# Fitting a nanobody to a Pseudomonas DUF7693 protein

The surface this nanobody covers is a patch of strands, loops and a little helix, rich in tyrosines and acidic side chains. It belongs to a DUF7693 domain-containing protein from Pseudomonas.

Target sequence: MAAHSSQVGSVSENTAAELSAREVCQVLREVTFERRMMTKESQASWDEIYAGYFVVSVEGWRISIYNDCDTLDYCEECISSDGRRWSFDSGDRFGTDPIALLSTWQHQTLERLLKAL

Starting nanobody: EVQLVESGGRLVRTGGSLRLSCAASGRTFSRLPNGWFRQAPGKEREVVAAISRRKGSTWHADFVKGRFTISRDNAKNTVYLQMNSLKPEDTAVYYCAAGEIISSYGNLDYWGQGTQVTVSS

A model of the two together, with the target as the first chain:
Amino acid sequence: MAAHSSQVGSVSENTAAELSAREVCQVLREVTFERRMMTKESQASWDEIYAGYFVVSVEGWRISIYNDCDTLDYCEECISSDGRRWSFDSGDRFGTDPIALLSTWQHQTLERLLKAL
Amino acid sequence: EVQLVESGGRLVRTGGSLRLSCAASGRTFSRLPNGWFRQAPGKEREVVAAISRRKGSTWHADFVKGRFTISRDNAKNTVYLQMNSLKPEDTAVYYCAAGEIISSYGNLDYWGQGTQVTVSS
Repeated sequence: MAAHSSQVGSVSENTAAELSAREVCQVLREVTFERRMMTKESQASWDEIYAGYFVVSVEGWRISIYNDCDTLDYCEECISSDGRRWSFDSGDRFGTDPIALLSTWQHQTLERLLKAL
Repeated sequence: EVQLVESGGRLVRTGGSLRLSCAASGRTFSRLPNGWFRQAPGKEREVVAAISRRKGSTWHADFVKGRFTISRDNAKNTVYLQMNSLKPEDTAVYYCAAGEIISSYGNLDYWGQGTQVTVSS
């Protein structure tokens, strides 16, 4: 006997159209291992942004990453090459962020690569 | 959808202090980074300070570092610029701005009308 209560607004019912944070994190890991190419889409370089998001392309994925006063902070949004979307839930500040799933080395490496674009 | 109104600009003596305020309206104020810019006569507009939306981290231009401090009170929808040790070179119209990206390019969504700061010798 299954005793389930439905929760309105807390369950994603469109999982086929949404990216998971783990999927985004995996793409970013592959950038840190130089297995995927990352290019800049933003007009400004990382060092020219004082606060705001920085947009990159990773082999058809579009990833918006927040530059918090020259520090790699979090992933704001990601659109996969097949059109699936992940976005940071601003109403849940403790929600999983793909940047937070990176190891310390991966985080530092990604930050260096972003600054080099 | 955000309206920004600066206040507090006035004439002050060299070495003096002044606090600028930027009152914001609109429900998206706390969701955007904020910045202070200035423009002296005959010069290009330049960024003075920025504050991020999430952590409230701050950045200050080298020419004001140690003298000016940006801060934000989200409950009052207000951004401040505390200006200490003022110099004649700080004379300019000061603008409050908000946008998704505070950058050197200055292409921001929302700008105030500006407040004049004049520093006399």

Every structure here, and every gain, loss or tie, is computed rather than measured. Residues are numbered sequentially along each chain, not by an antibody scheme.

At the start, the binder's CDR2 loop faces target D68, D73, Y74 and E76, while CDR3 forms backbone hydrogen bonds with target E48, Y50 and A51. Each step makes substitutions in the working design, the best binder so far, and is compared with it.

## Step 1: I51->W

What does a bulky tryptophan do at CDR2 position 51? I51->W is predicted to be neutral and is not kept. Both side chains only graze target A51, so the larger ring adds no useful surface. Elsewhere, binder E100 loses contact with target Y53.

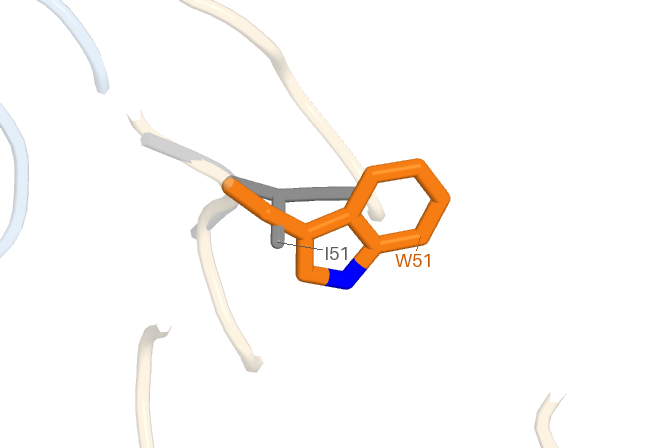
The I51->W site, with no target residue near enough to draw; close-ups show old side chains in gray, new ones in orange and target residues in blue. Throughout, dashed lines are the polar contacts of just the one model drawn; the text follows the consensus of the predictions, so the two can differ.

## Step 2: I51->L

And leucine, an isomer of the original residue? I51->L leaves computed binding about level, so isoleucine stays. Leucine has no steady contact with the target, which again suggests that this position contributes little to the interface.

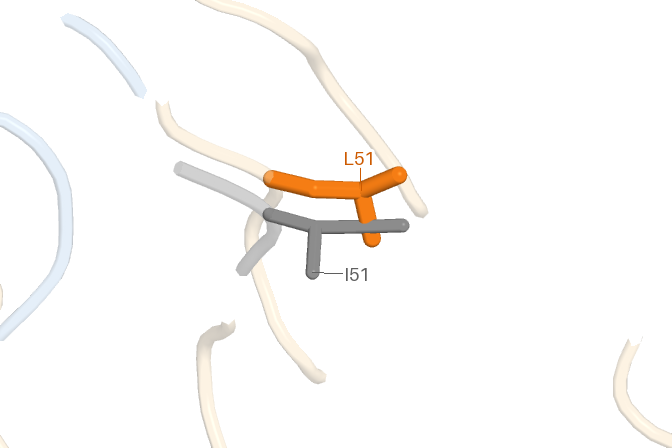
I51->L, with no target residue close enough to show.

## Step 3: I101->V/S104->K

What happens when one CDR3 side chain shrinks and another gains a charge? I101->V/S104->K is computed to be favorable and becomes the working design.

Valine keeps isoleucine's contact with target I49 and also meets target G52 and Y53. Lysine preserves the backbone hydrogen bond to target E48. It gives up serine's hydrogen bond to target Y50, but lies against both residues and forms a salt bridge with the glutamate. Binder R53 also gains contact with target Y66. Either substitution could account for the gain.

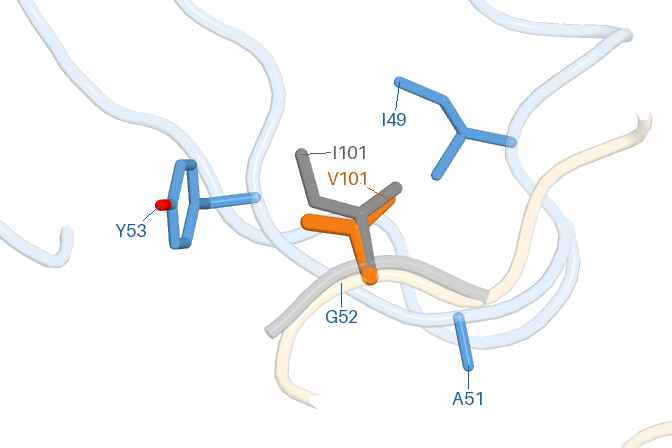
I101->V beside target I49, A51, G52 and Y53.

## Step 4: R54->N/K104->F

How does the binder respond to two fewer positive charges? With R54->N/K104->F, computed binding goes down sharply, and the pair is dropped. In the working design, R54 in CDR2 and K104 in CDR3 form salt bridges with target D73 and E48, respectively. Neither replacement can do that, a plausible cost, though the variant cannot be placed reliably enough to check.

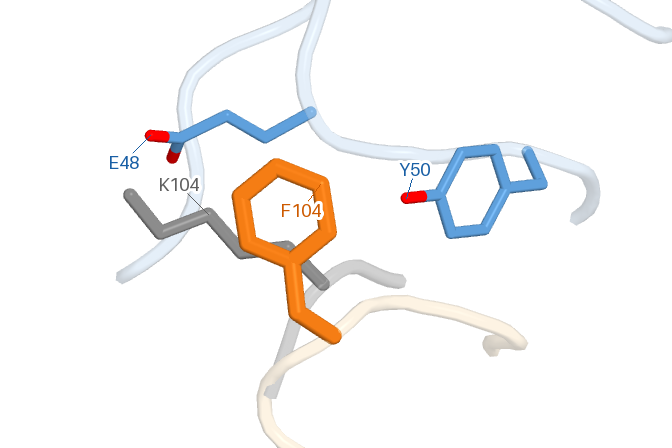
K104->F with target E48 and Y50.

## Step 5: R53->E/Y105->W

What about a charge reversal in CDR2 and a larger ring in CDR3? R53->E/Y105->W is predicted to be neutral and is not adopted.

Glutamate loses arginine's salt bridge to target E76, but still hydrogen-bonds to target Y74 and adds a backbone hydrogen bond with target Y66. Tryptophan trades contact with target Q43 for packing and a hydrogen bond with target E48. The gains and losses may cancel.

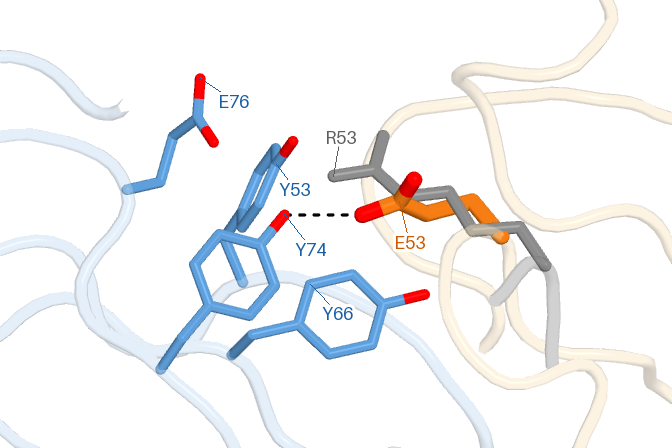
R53->E among target Y53, Y66, Y74 and E76.

## Step 6: E100->H/K104->A

How do histidine and alanine fare in CDR3? E100->H/K104->A is computed to be unfavorable and is set aside. Histidine rests against target Y53 as glutamate does. Alanine retains the backbone bond to target E48 but loses the packing and salt bridge there, and binder V101 slips off target G52. Shortening the lysine is a likely cause, though histidine may share the blame.

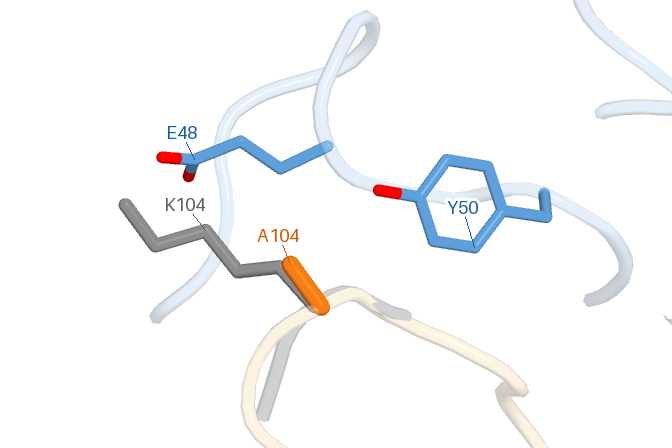
K104->A next to target E48 and Y50.

## Step 7: V101->I/S103->H

What follows from enlarging two CDR3 residues? V101->I/S103->H is predicted to be strongly deleterious and is discarded. Both existing residues lie against target I49, and the variant has no dependable pose. Since the starting design accommodates isoleucine, crowding by histidine is a reasonable suspicion, but it is never tested alone.

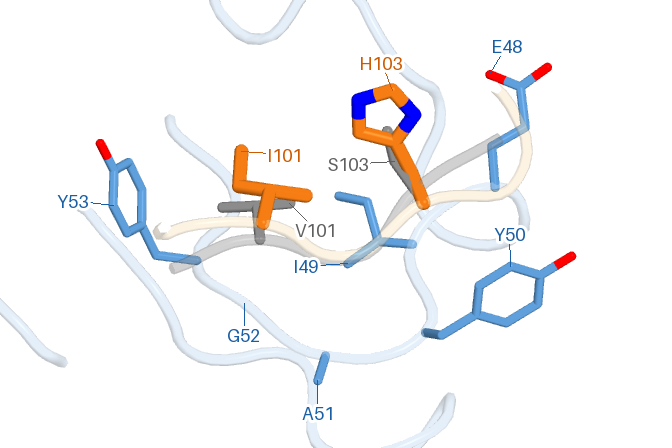
V101->I/S103->H along the target stretch from E48 to Y53.

## Step 8: W59->M

Does a flexible chain in place of a CDR2 ring change anything? W59->M makes little difference to computed binding, and the working design stands. Methionine keeps the contacts with target Y50 and C69 and reaches target D70, while binder A50 also meets target Y50. An aromatic ring appears optional here.

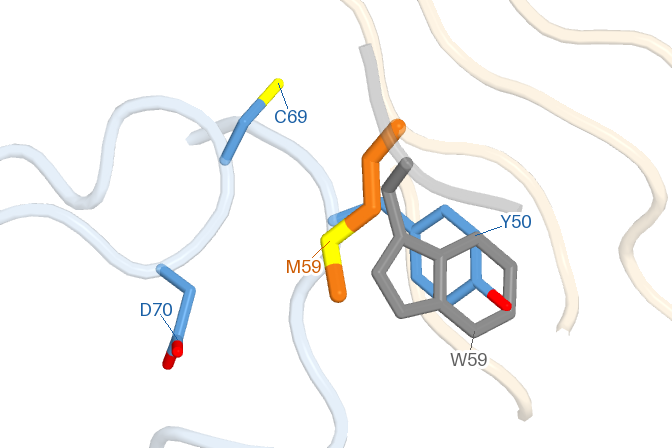
W59->M with target Y50, C69 and D70.

## Step 9: K104->S/N107->D

What if CDR3 regains its serine and takes on an aspartate? Computed binding goes down with K104->S/N107->D, so neither is kept. Serine recovers its hydrogen bond to target Y50 but lacks lysine's packing and its salt bridge to target E48. Binder position 107 has no steady contact in either form. Both changes make the loop more negative, which may suit this acidic surface poorly.

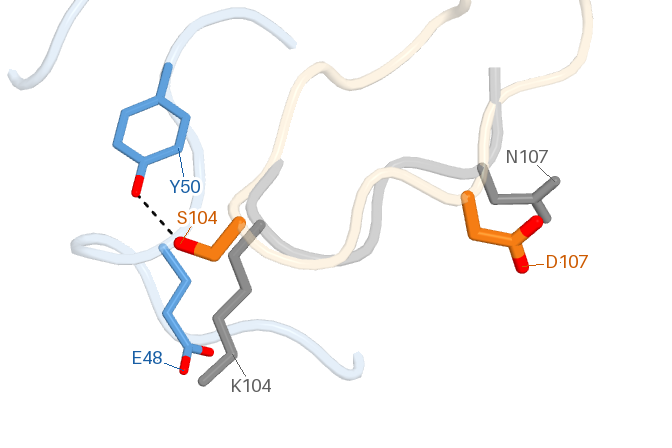
K104->S/N107->D, shown with target E48 and Y50.

## Step 10: R53->S

How does a small polar residue do at CDR2 position 53? R53->S is predicted to be beneficial and joins the working design.

Arginine's salt bridge to target E76 and hydrogen bond to target Y74 disappear. Serine instead makes backbone and side-chain hydrogen bonds with target Y66. Binder S52 settles against that tyrosine too, and binder E100 gains a backbone bond with target Y53, although binder W59 leaves target C69. The shorter side chain may let the loops sit closer to the target's strands.

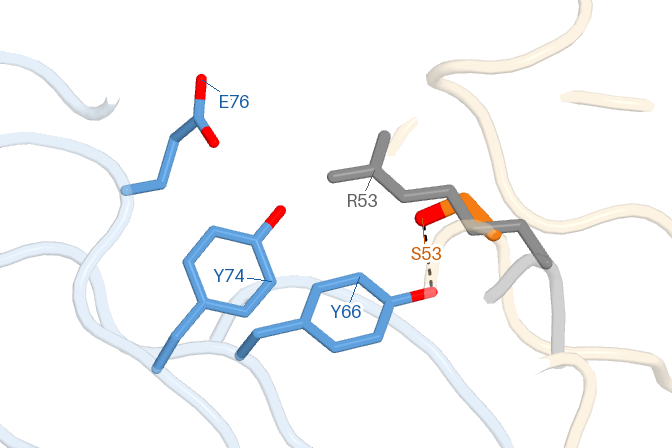
R53->S near target Y66, Y74 and E76.

## Step 11: R31->D/Y105->F

What comes of reversing a CDR1 charge and removing a CDR3 hydroxyl? R31->D/Y105->F is computed to be neutral and is not carried forward. Arginine only brushes target Y53 and E76, and aspartate finds no steady partner. Phenylalanine loses the hydrogen bond that tyrosine now makes to target E48, but lies against target Q43, A44 and E48. Neither the positive charge nor the hydroxyl seems essential.

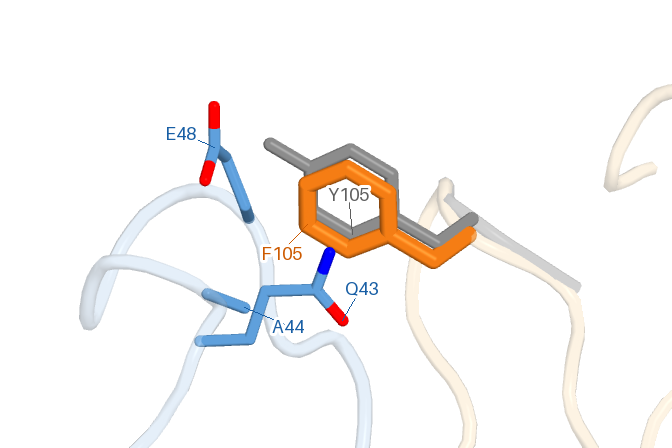
Y105->F beside target Q43, A44 and E48.

## Step 12: S52->Y

What does an aromatic residue do at CDR2 position 52? S52->Y sends computed binding far down, and serine stays. That serine sits against target Y66 and hydrogen-bonds to target D68. Tyrosine is probably too large to do the same in that space, though the variant yields no trustworthy pose to confirm it.

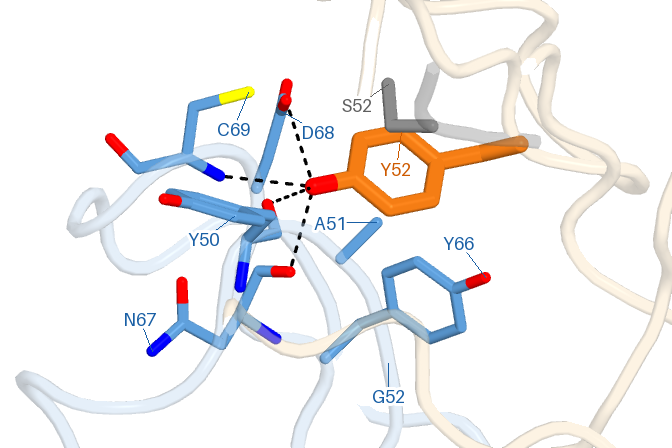
S52->Y amid target residues including A51, Y66, D68 and C69.

## Step 13: V101->L/I102->Q

How do leucine and glutamine serve in the middle of CDR3? V101->L/I102->Q is computed to be highly unfavorable and is rejected. Binder V101 touches target I49 and Y53, while the backbone of binder I102 pairs with target Y50 and A51. Valine and isoleucine are beta-branched and favor an extended chain, so replacing both might unsettle that pairing. Without a reliable pose, this remains a guess.

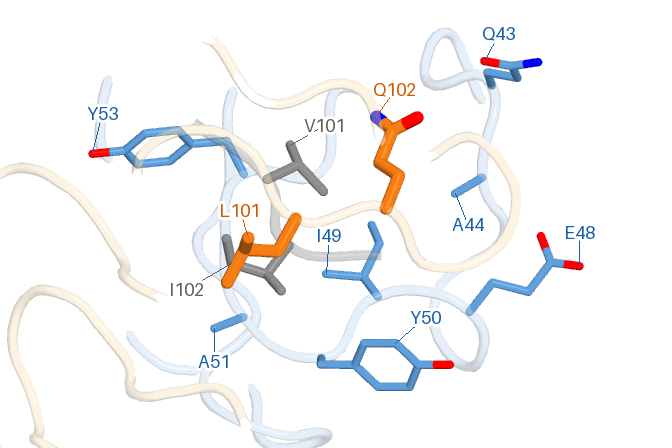
V101->L/I102->Q laid onto the earlier design's pose, with target residues including I49, Y50, A51 and Y53.

## Step 14: R54->S

What is the effect of serine at CDR2 position 54? R54->S is predicted to be deleterious, so arginine remains. The salt bridge to target D73 becomes a hydrogen bond, packing shifts from target Y74 to Y66, and binder K55 stops pressing against target D73. This single change suggests that a long, positive side chain suits the spot.

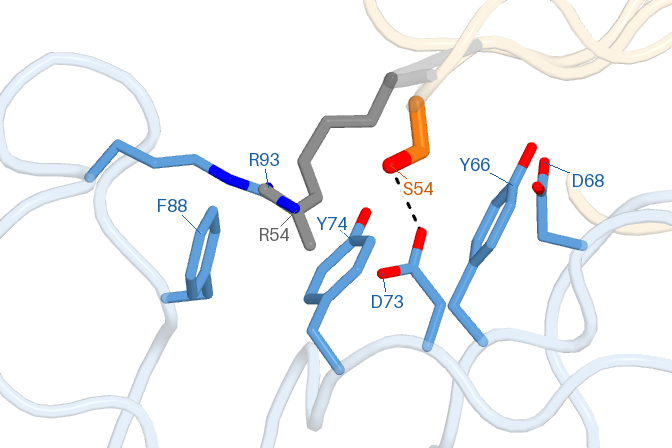
R54->S with target residues including Y66, D73 and Y74.

## Step 15: W59->M/Y105->G

What happens when CDR2 and CDR3 each give up a ring? Computed binding goes up with W59->M/Y105->G, and both are carried forward.

Methionine holds target Y50 and restores contact with target C69. Glycine abandons tyrosine's contacts with target A44 and E48. Binder A50 and I102 now nestle against target Y50, while binder K104 loses its salt bridge. W59->M alone is neutral in step 8, which points to glycine or the combination, but that comparison uses an earlier working design.

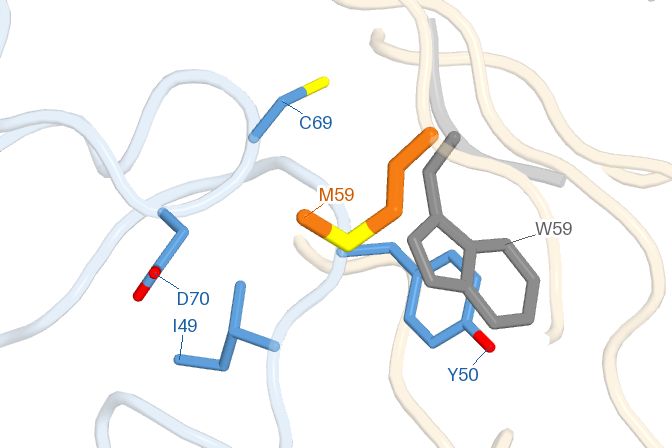
W59->M beside target I49, Y50, C69 and D70.

## Step 16: L108->A

Does trimming a leucine late in CDR3 matter? L108->A is computed to be favorable and enters the working design. Neither residue steadily touches the target. Framework residue A61 gains a backbone hydrogen bond with target Y50, while binder V101 and I102 lose packing against target Y53 and Y50, respectively. The contacts do not clearly explain the gain, which may be indirect.

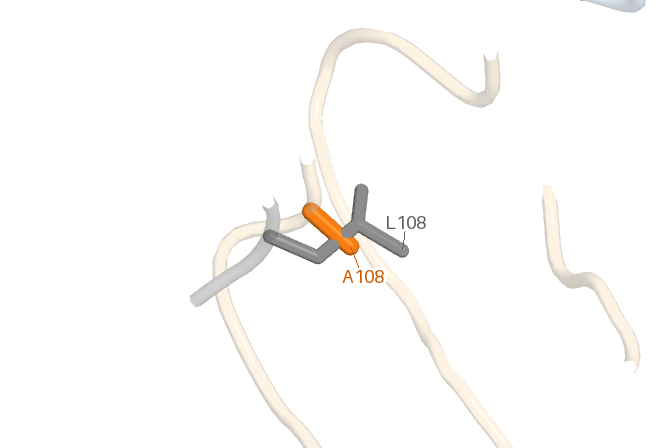
L108->A, with no target residue within drawing range.

## Step 17: S52->V/S53->G

How does CDR2 fare with two neighboring serines replaced? S52->V/S53->G is predicted to be severely deleterious and is dropped.

Valine touches target A51 and Y66 but has no hydroxyl to offer target D68. Glycine loses the hydrogen bonds to target Y66. Binder R54 also swings from target D73 and Y74 to target E76 and F88. The serines appear to hold the loop in position, though their separate roles are unresolved.

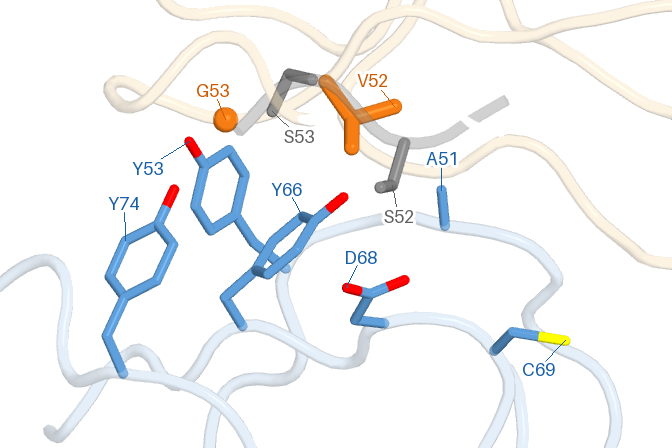
S52->V/S53->G among target residues including A51, Y66, D68 and Y74.

## Step 18: R54->T/S57->H

What do threonine and histidine bring to CDR2? With R54->T/S57->H, computed binding goes down steeply, and the working design is unchanged.

Threonine stays against target Y74 but reduces the salt bridge with target D73 to a hydrogen bond. Histidine keeps serine's links to target D68 and C69 and leans on the aspartate, which binder K55 no longer does. Binder A61 also loses its bond to target Y50. The missing salt bridge echoes step 14, and histidine's bulk may add to the cost.

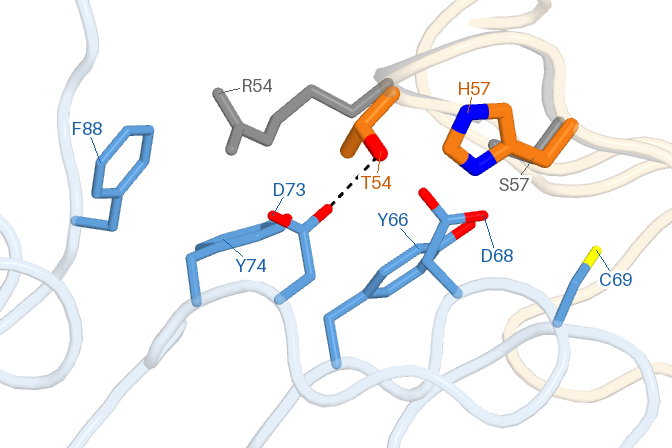
R54->T/S57->H with target residues including D68, C69, D73 and Y74.

## What this target wants from a binder

The best design overall comes from step 16 and carries R53->S/W59->M/I101->V/S104->K/Y105->G/L108->A. Its computed binding is far better than the starting nanobody's, and its interface is predicted with confidence.

Final nanobody: EVQLVESGGRLVRTGGSLRLSCAASGRTFSRLPNGWFRQAPGKEREVVAAISSRKGSTMHADFVKGRFTISRDNAKNTVYLQMNSLKPEDTAVYYCAAGEVISKGGNADYWGQGTQVTVSS

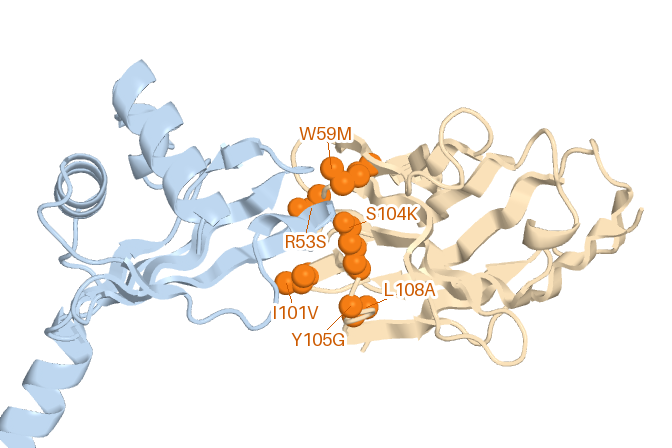
The whole final complex, with the target in pale blue, the binder in pale orange and side chains that differ from the start as orange spheres.

In CDR2, the predictions favor small polar residues beside long positive ones. Binder serines 52 and 57 hydrogen-bond to target D68, and serine 53 to target Y66, while binder R54 and K55 pair with target D73. Placement seems to matter more than charge alone, since replacing arginine with serine helps at binder position 53 and hurts at 54.

In CDR3, they favor backbone pairing through binder positions 100, 102 and 104, with beta-branched V101 and I102 and a small S103. Lysine is the best-supported choice at binder position 104, where it lies against target E48 and Y50 even after its salt bridge is gone. Nonpolar binder residues V47, A50 and M59 also gather around target Y50. Small residues suit binder positions 105 and 108, although glycine at 105 is only tested in a pair.

The predictions argue against bulk at binder position 52, against stripping the hydroxyls from 52 and 53 together, and against losing arginine at 54. On the evidence of paired substitutions only, they also discourage replacing the lysine at 104, putting histidine at 57 or reshaping the stretch from 101 to 103.